The target was acyl-coenzyme A thioesterase THEM4.

Target sequence: MSMVEEIGSGLDGLAQLRALMGSGRKPGIMVSLDLDFIEVEAGRAVFAGVPGDHAYNPIGMVHGGYAATLLDSACGCAVHSRLQAGQGYTTLELKVAYHRAVTRDSGLLRAEGRVQTLGRRVAFAEAALTDAQGRLYATATSTLLVFEQAGGPSATSG

Starting design, an 84-residue minibinder: SRDEIEDEAEQTREEIGMVQGTIRQYQRDKASYLQMAEEAKGDEWLHADLMARAANAQGVIERLQGLLALLQGDLAELEAMLAQ

Every structure and binding outcome here came from prediction, and none was measured.

## Mutant 1: Y26N

For the Y26N mutant, the predicted verdict was a severely impaired binder relative to the starting design. Tyr26, on binder helix 1, had both hydrogen-bonded to target Glu93 and rested against it. Asparagine kept the hydrogen bond but lost the packing. Binder Leu64 also came away from Glu93, while binder Leu67 picked up target Arg121. The hydrogen bond alone apparently could not stand in for the large ring.

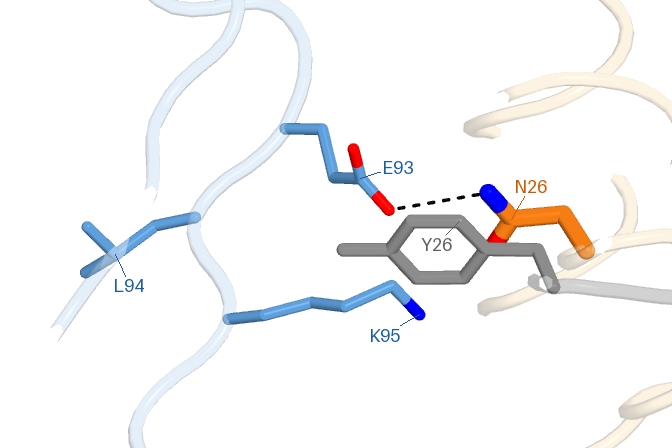
Y26N beside target Glu93, Leu94 and Lys95, with the old side chain in gray, the new one in orange and target residues in blue. The close-ups each come from a single predicted structure, whose polar contacts are dashed; the description keeps to bonds found in a majority of the models.

## Mutant 2: Q11E

With Q11E in place, the binder was predicted to bind worse than the starting design. Gln11 on helix 1 had made a hydrogen bond to the backbone of target Leu118, whereas glutamate found no lasting contact. The two are nearly the same size, but a carboxylate cannot donate a hydrogen bond as an amide can, which may explain the loss.

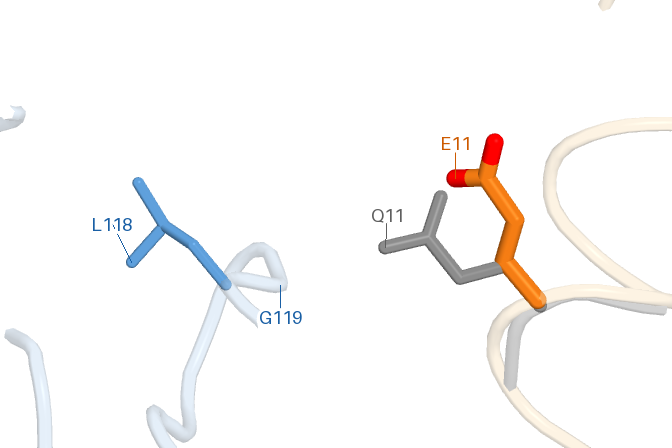
Q11E with target Leu118 and Gly119.

## Mutant 3: R63V

Following R63V, the binder was expected to hold the target less tightly than the starting design did. Arg63 had reached from helix 2 to hydrogen-bond with the backbone of target Leu92, a strand residue. Valine lay against Leu92 but had no polar group to offer it. Binder Leu64 also lost target Leu92 and Glu93, and binder Asp74 lost its packing with target Arg121, suggesting that the arginine helped seat the helix.

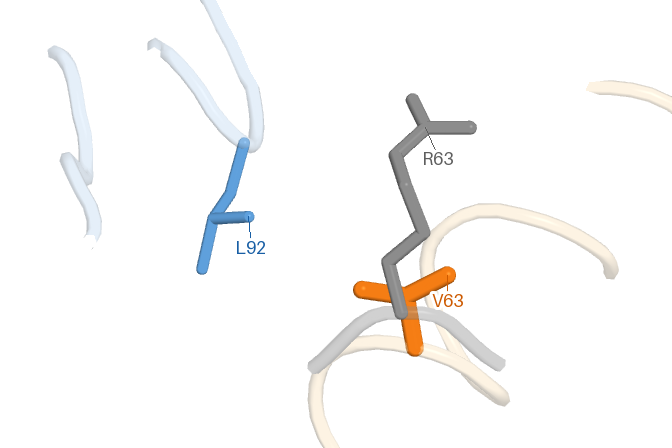
R63V next to target Leu92.

## Mutant 4: Q25S

Q25S came out as likely tighter than the starting design in the prediction. Gln25 on helix 1 had only grazed target Lys95, and serine formed a hydrogen bond with it. A shorter, less flexible side chain may simply have fitted better beside the lysine, so the bond was not necessarily the cause. Q25S was carried forward as the best design so far.

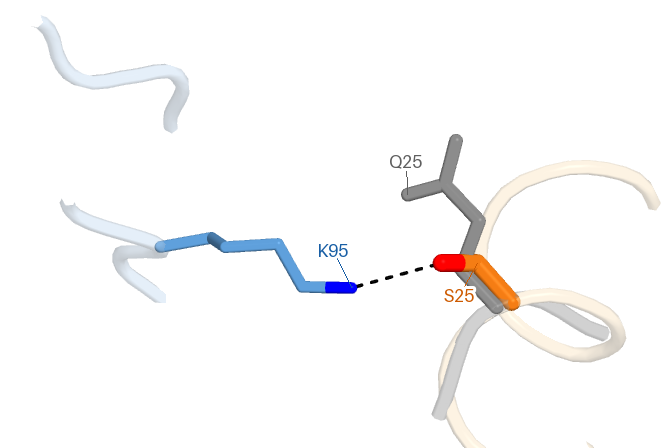
Q25S next to target Lys95.

## Mutant 5: Y26W

The short version for Y26W was no predicted change from the best design so far. In the Q25S background, binder Tyr26 lay against target Glu93 and Lys95 and hydrogen-bonded to Glu93. Tryptophan gave up the bond but still covered both residues, which suggested that a broad aromatic face over these long side chains mattered more than the hydroxyl. Tyrosine was retained.

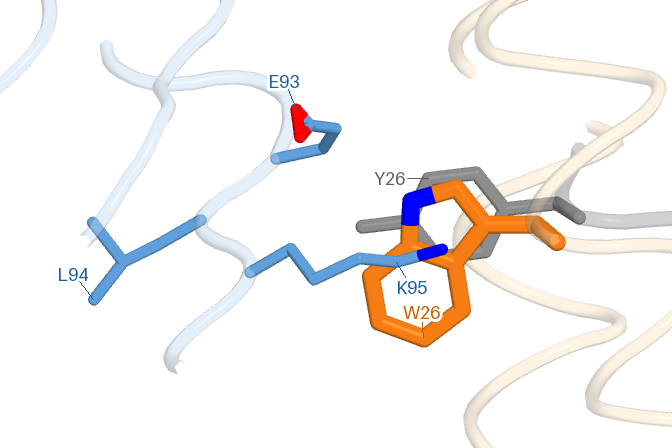
Y26W with target Glu93, Leu94 and Lys95.

## Mutant 6: L67Q

L67Q, compared with the best design so far, produced far looser predicted binding. Leu67 on helix 2 had sat against the hydrophobic target residues Leu92 and Val122. Glutamine left Leu92, kept Val122, met target Leu145 and hydrogen-bonded to the backbone of target Arg121.

The contacts of helix 1 changed too. Binder Glu15 traded Val122 for the target loop from Gly119 to Arg121, and binder Val19 and Thr22 lost target Phe124 and Glu93, respectively. A polar group at this nonpolar spot seemed to favor the loop at the expense of more valuable packing on the strands.

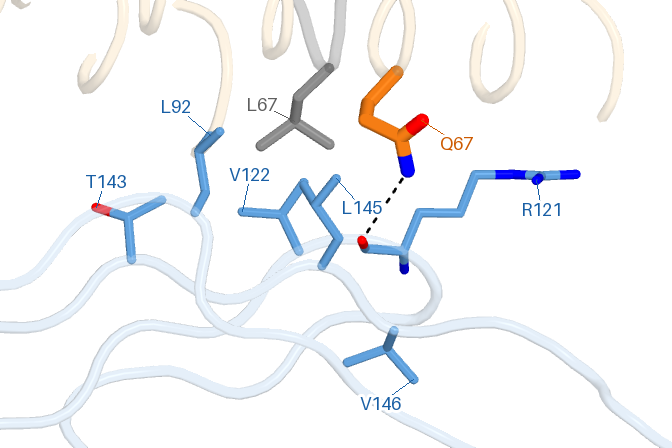
L67Q among target Leu92, Arg121, Val122 and Leu145.

## Mutant 7: E15L

The computed verdict on E15L was an impaired binder against the best design so far. Glu15 on helix 1 had touched target Val122, and leucine added target Thr117 and Phe124. Binder Met18, Leu67 and Leu71 gained contacts as well. On helix 2, however, Arg63 lost its bond to the target Leu92 backbone, and Leu64 lost target Glu93 and Thr143. The extra hydrophobic contact apparently did not repay that disturbance.

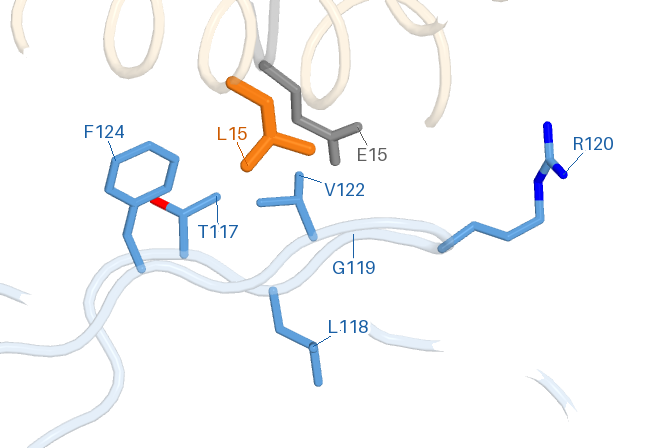
E15L facing target Thr117, Val122 and Phe124.

## Mutant 8: Q11T

With Q11T in place, modelled binding was worse than for the best design so far. The hydrogen bond from binder Gln11 to the target Leu118 backbone disappeared, and threonine made no persistent contact. Its hydroxyl can donate a hydrogen bond but probably could not reach that far. A salt bridge gained between binder Glu8 and target Arg120 did not make up the difference.

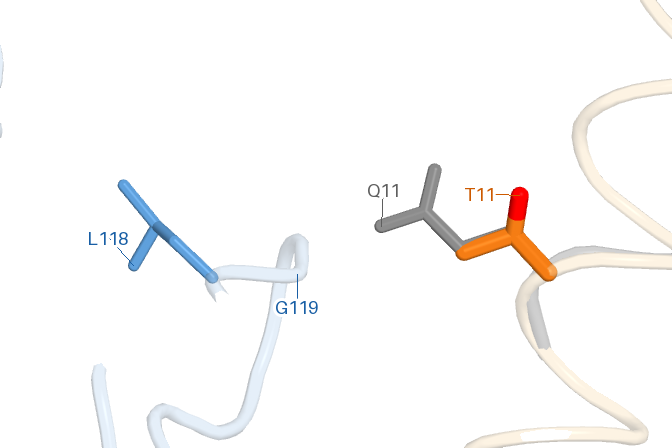
Q11T with target Leu118 and Gly119.

## Mutant 9: S25D

Following S25D, the binder was expected to bind about as tightly as the best design so far. Binder Ser25 had hydrogen-bonded to target Lys95, while aspartate only brushed it and formed no salt bridge. The bond therefore looked dispensable. Shortness may have been what counted, or the negative charge near the lysine may have compensated. Serine stayed.

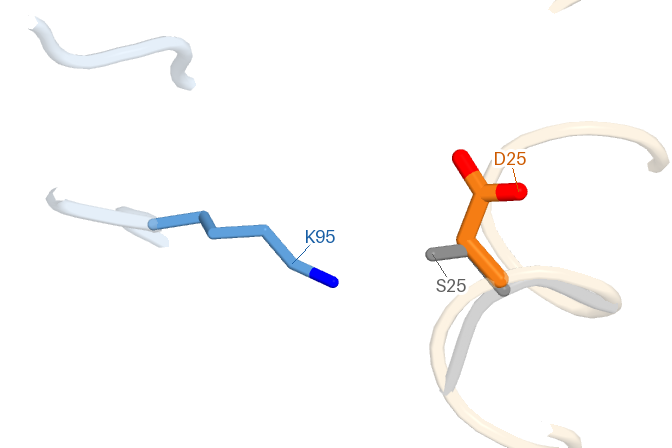
S25D next to target Lys95.

## Mutant 10: T22H

T22H was computed as likely looser than the best design so far. Thr22 on helix 1 had fitted against target Glu93. Histidine made only glancing contact with target Glu93, Phe124 and Thr143. The larger ring seemed unable to settle where the compact threonine had, although this was the only replacement tried here.

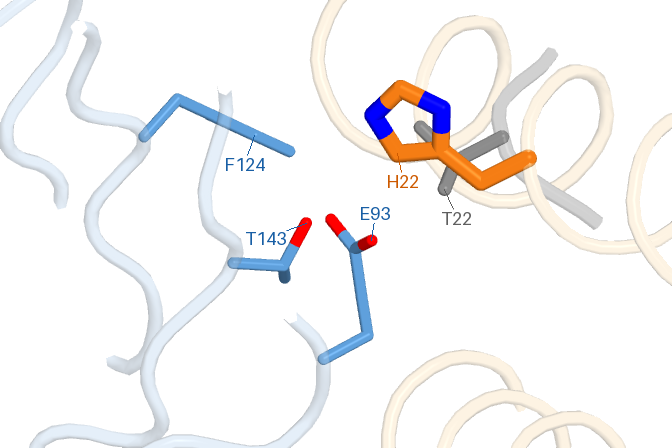
T22H among target Glu93, Phe124 and Thr143.

## Mutant 11: Y26N on the Q25S design

In short, Y26N gave much worse predicted binding than the best design so far. As in the starting design, asparagine preserved the hydrogen bond to target Glu93, but the ring's cover of Glu93 and Lys95 was gone. Binder Thr22 and Leu64 also lost Glu93, and binder Leu67 again gained target Arg121. Having Ser25 next door on the binder did not appear to lessen the need for the ring.

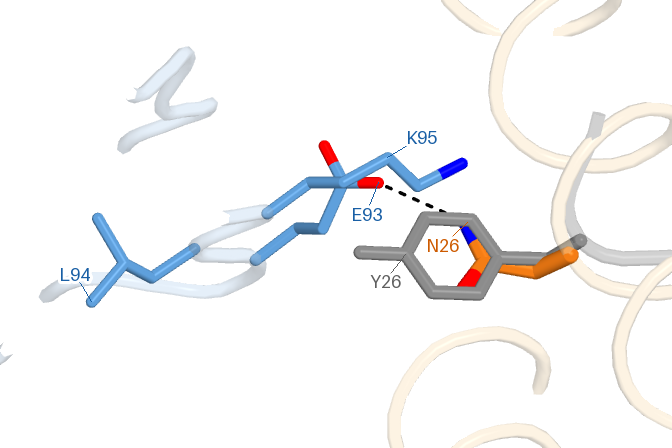
Y26N in the Q25S background, with target Glu93, Leu94 and Lys95.

## Mutant 12: Y26L

Y26L, set against the best design so far, produced far looser binding in the prediction. Leucine still touched target Glu93 but lacked both the tyrosine's hydrogen bond and its reach to target Lys95. Binder Arg63 lost its bond to the target Leu92 backbone, and binder Leu64 lost Leu92 and Glu93, although binder Leu67 gained target Arg121. Hydrophobicity alone seemed insufficient, and the flat ring may also have helped keep helix 2 in position.

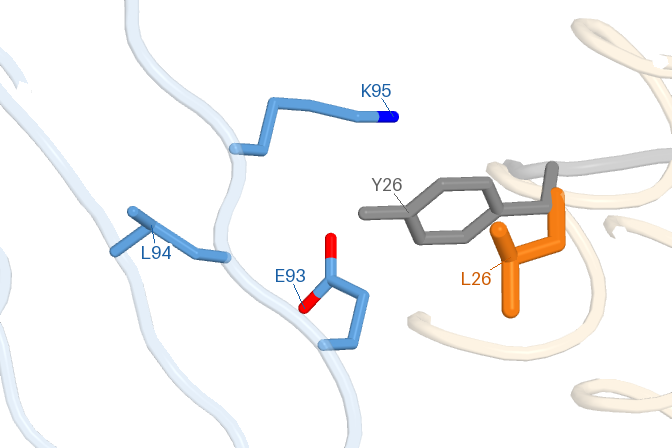
Y26L with target Glu93, Leu94 and Lys95.

## Mutant 13: L70I

For L70I, the predicted verdict was a weaker binder than the best design so far. Both side chains leaned on target Arg121 from helix 2. Binder Asp74 lost its packing with that arginine, while binder Glu8 gained a salt bridge to target Arg120. These contacts did not clearly explain the result, though isoleucine branches closer to the backbone and may have suited the helix less well.

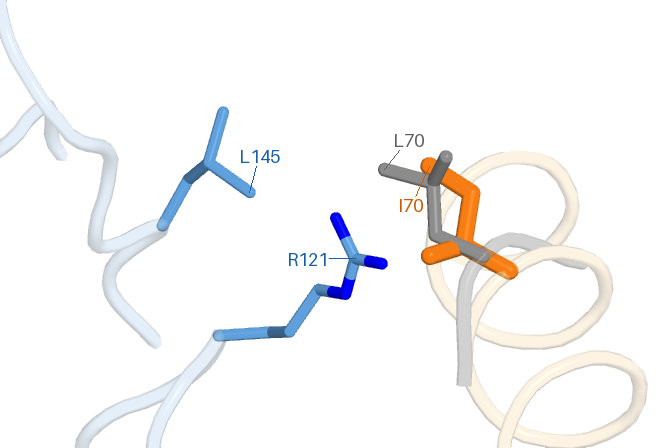
L70I beside target Arg121 and Leu145.

## Mutant 14: L67E

With L67E in place, the binder was predicted to bind far worse than the best design so far. Glutamate formed a salt bridge with target Arg121 and touched target Val122 and Leu145, but the leucine's contact with target Leu92 vanished and the binder shifted on the target.

As with L67Q, binder Glu15 left Val122 for the target loop, and binder Val19 and Thr22 lost their strand contacts. Both polar replacements thus gained a polar interaction and still fared badly, which pointed to a need for a nonpolar side chain here.

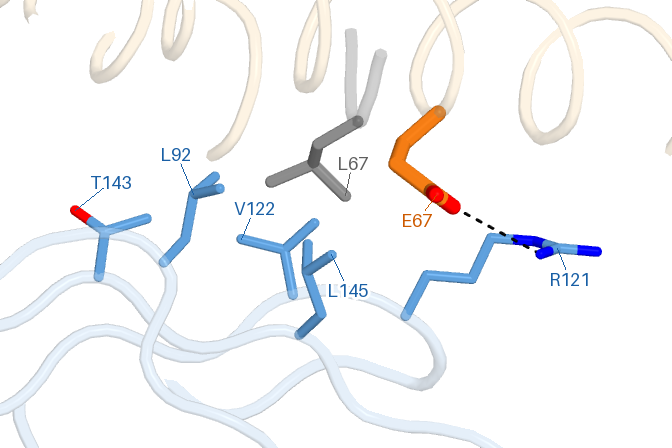
L67E among target Leu92, Arg121, Val122 and Leu145.

## Mutant 15: E15H

Following E15H, the binder was expected to bind more tightly than the best design so far. Histidine kept the glutamate's contact with target Val122, added target Phe124 and hydrogen-bonded to target Thr117. Binder Leu71 also gained Val122.

Leucine at position 15 had reached the same residues, but without the hydrogen bond and at a cost to helix 2. A flat ring with polar nitrogens plausibly suited this partly polar, partly hydrophobic patch while leaving other contacts intact. E15H+Q25S became the best design so far.

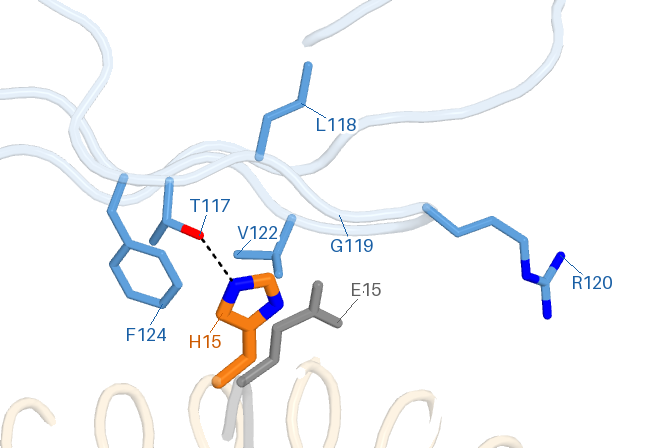
E15H facing target Thr117, Val122 and Phe124.

## Mutant 16: Y26L on the E15H+Q25S design

The short version for Y26L in this background was worse predicted binding than the best design so far. Where tyrosine had engaged target Glu93 and Lys95, leucine now made no consistent contact. Binder Arg63 again lost its bond to target Leu92, and binder Leu64 lost Glu93. The drop was less severe than before, perhaps because binder His15 anchored helix 1 more firmly.

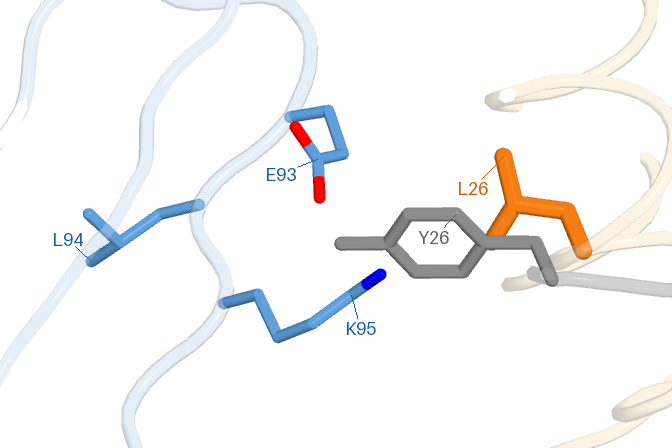
Y26L in the E15H+Q25S background, with target Glu93, Leu94 and Lys95.

## Mutant 17: M18L

M18L, compared with the best design so far, produced about equivalent predicted binding. Met18 on helix 1 had spanned target Thr117 and Phe124, and leucine kept only Phe124. Nonpolar contact with that ring appeared to be enough at this position. Methionine was retained.

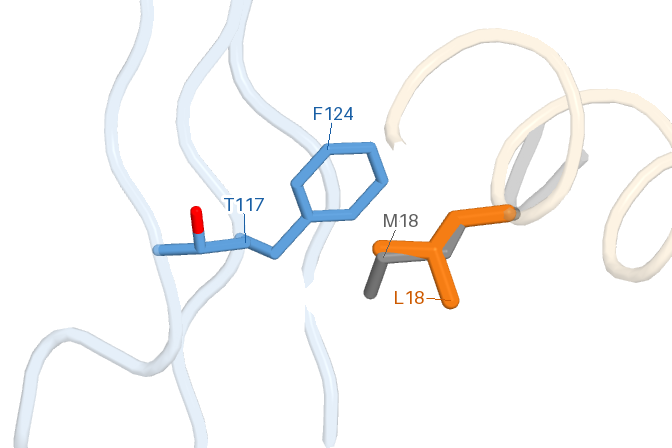
M18L beside target Thr117 and Phe124.

## Mutant 18: H15N

The computed verdict on H15N was a greatly impaired binder relative to the best design so far. Asparagine stayed on target Val122 but lost the hydrogen bond to target Thr117 and the contact with target Phe124. Binder Met18 also lost Thr117, and a salt bridge from binder Glu8 to target Arg120 did not compensate. Polarity alone seemed inadequate without the reach and surface of the histidine ring.

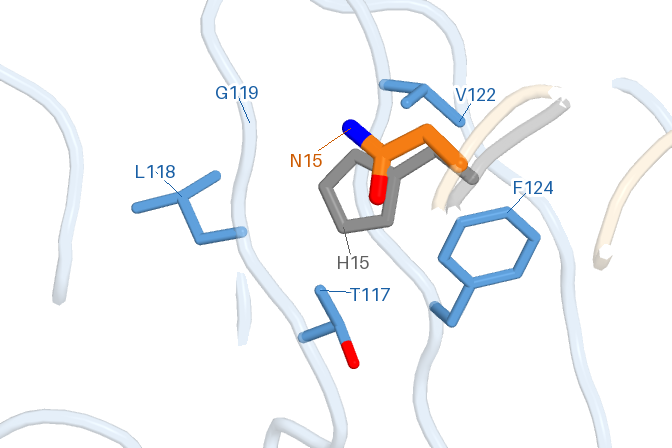
H15N facing target Thr117, Val122 and Phe124.

## The final design and what the predictions favor

The best design overall was E15H+Q25S, which was predicted to bind far better than the start and had a confidently modelled interface.

Final sequence: SRDEIEDEAEQTREHIGMVQGTIRSYQRDKASYLQMAEEAKGDEWLHADLMARAANAQGVIERLQGLLALLQGDLAELEAMLAQ

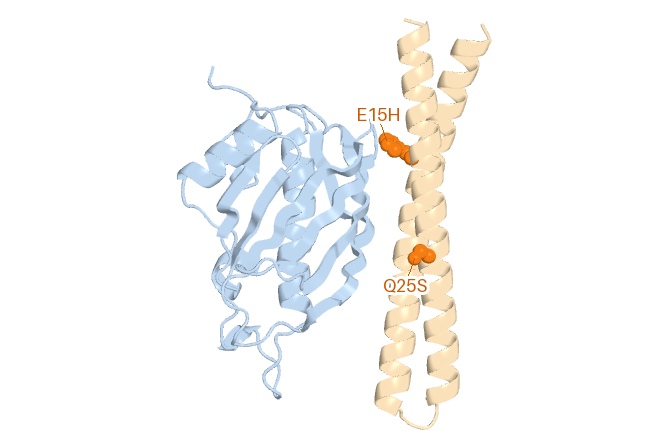
The whole final complex, with the target in pale blue, the binder in pale orange and the side chains from E15H+Q25S as orange spheres.

The predictions favored two helices laid across the target's strands and the adjoining loop. On helix 1, position 26 needed a large aromatic side chain, tyrosine or tryptophan, over target Glu93 and Lys95. Position 15 did best with histidine, which linked target Thr117, Val122 and Phe124, and position 11 with glutamine, which reached the target Leu118 backbone. Compact residues were preferred at 22 (threonine) and 25 (serine or aspartate), while 18 accepted methionine or leucine against target Phe124.

On helix 2, the predictions favored Arg63 at the target Leu92 backbone, nonpolar Leu67 against target Leu92 and Val122, and Leu70 along target Arg121. Other binder residues completed the modelled interface but were never varied. Val19, Val60, Leu64 and Leu71 supplied packing, Asp29 paired with target Lys95, and Asp74 paired with target Arg120 and Arg121.

The changes most worth avoiding, by prediction, were a polar or charged residue at binder position 67, loss of the aromatic ring at 26, and asparagine in place of His15. A new salt bridge or extra hydrophobic contact was no assurance of better predicted binding, especially when existing contacts with the target strand around Leu92 and Glu93 were lost in exchange.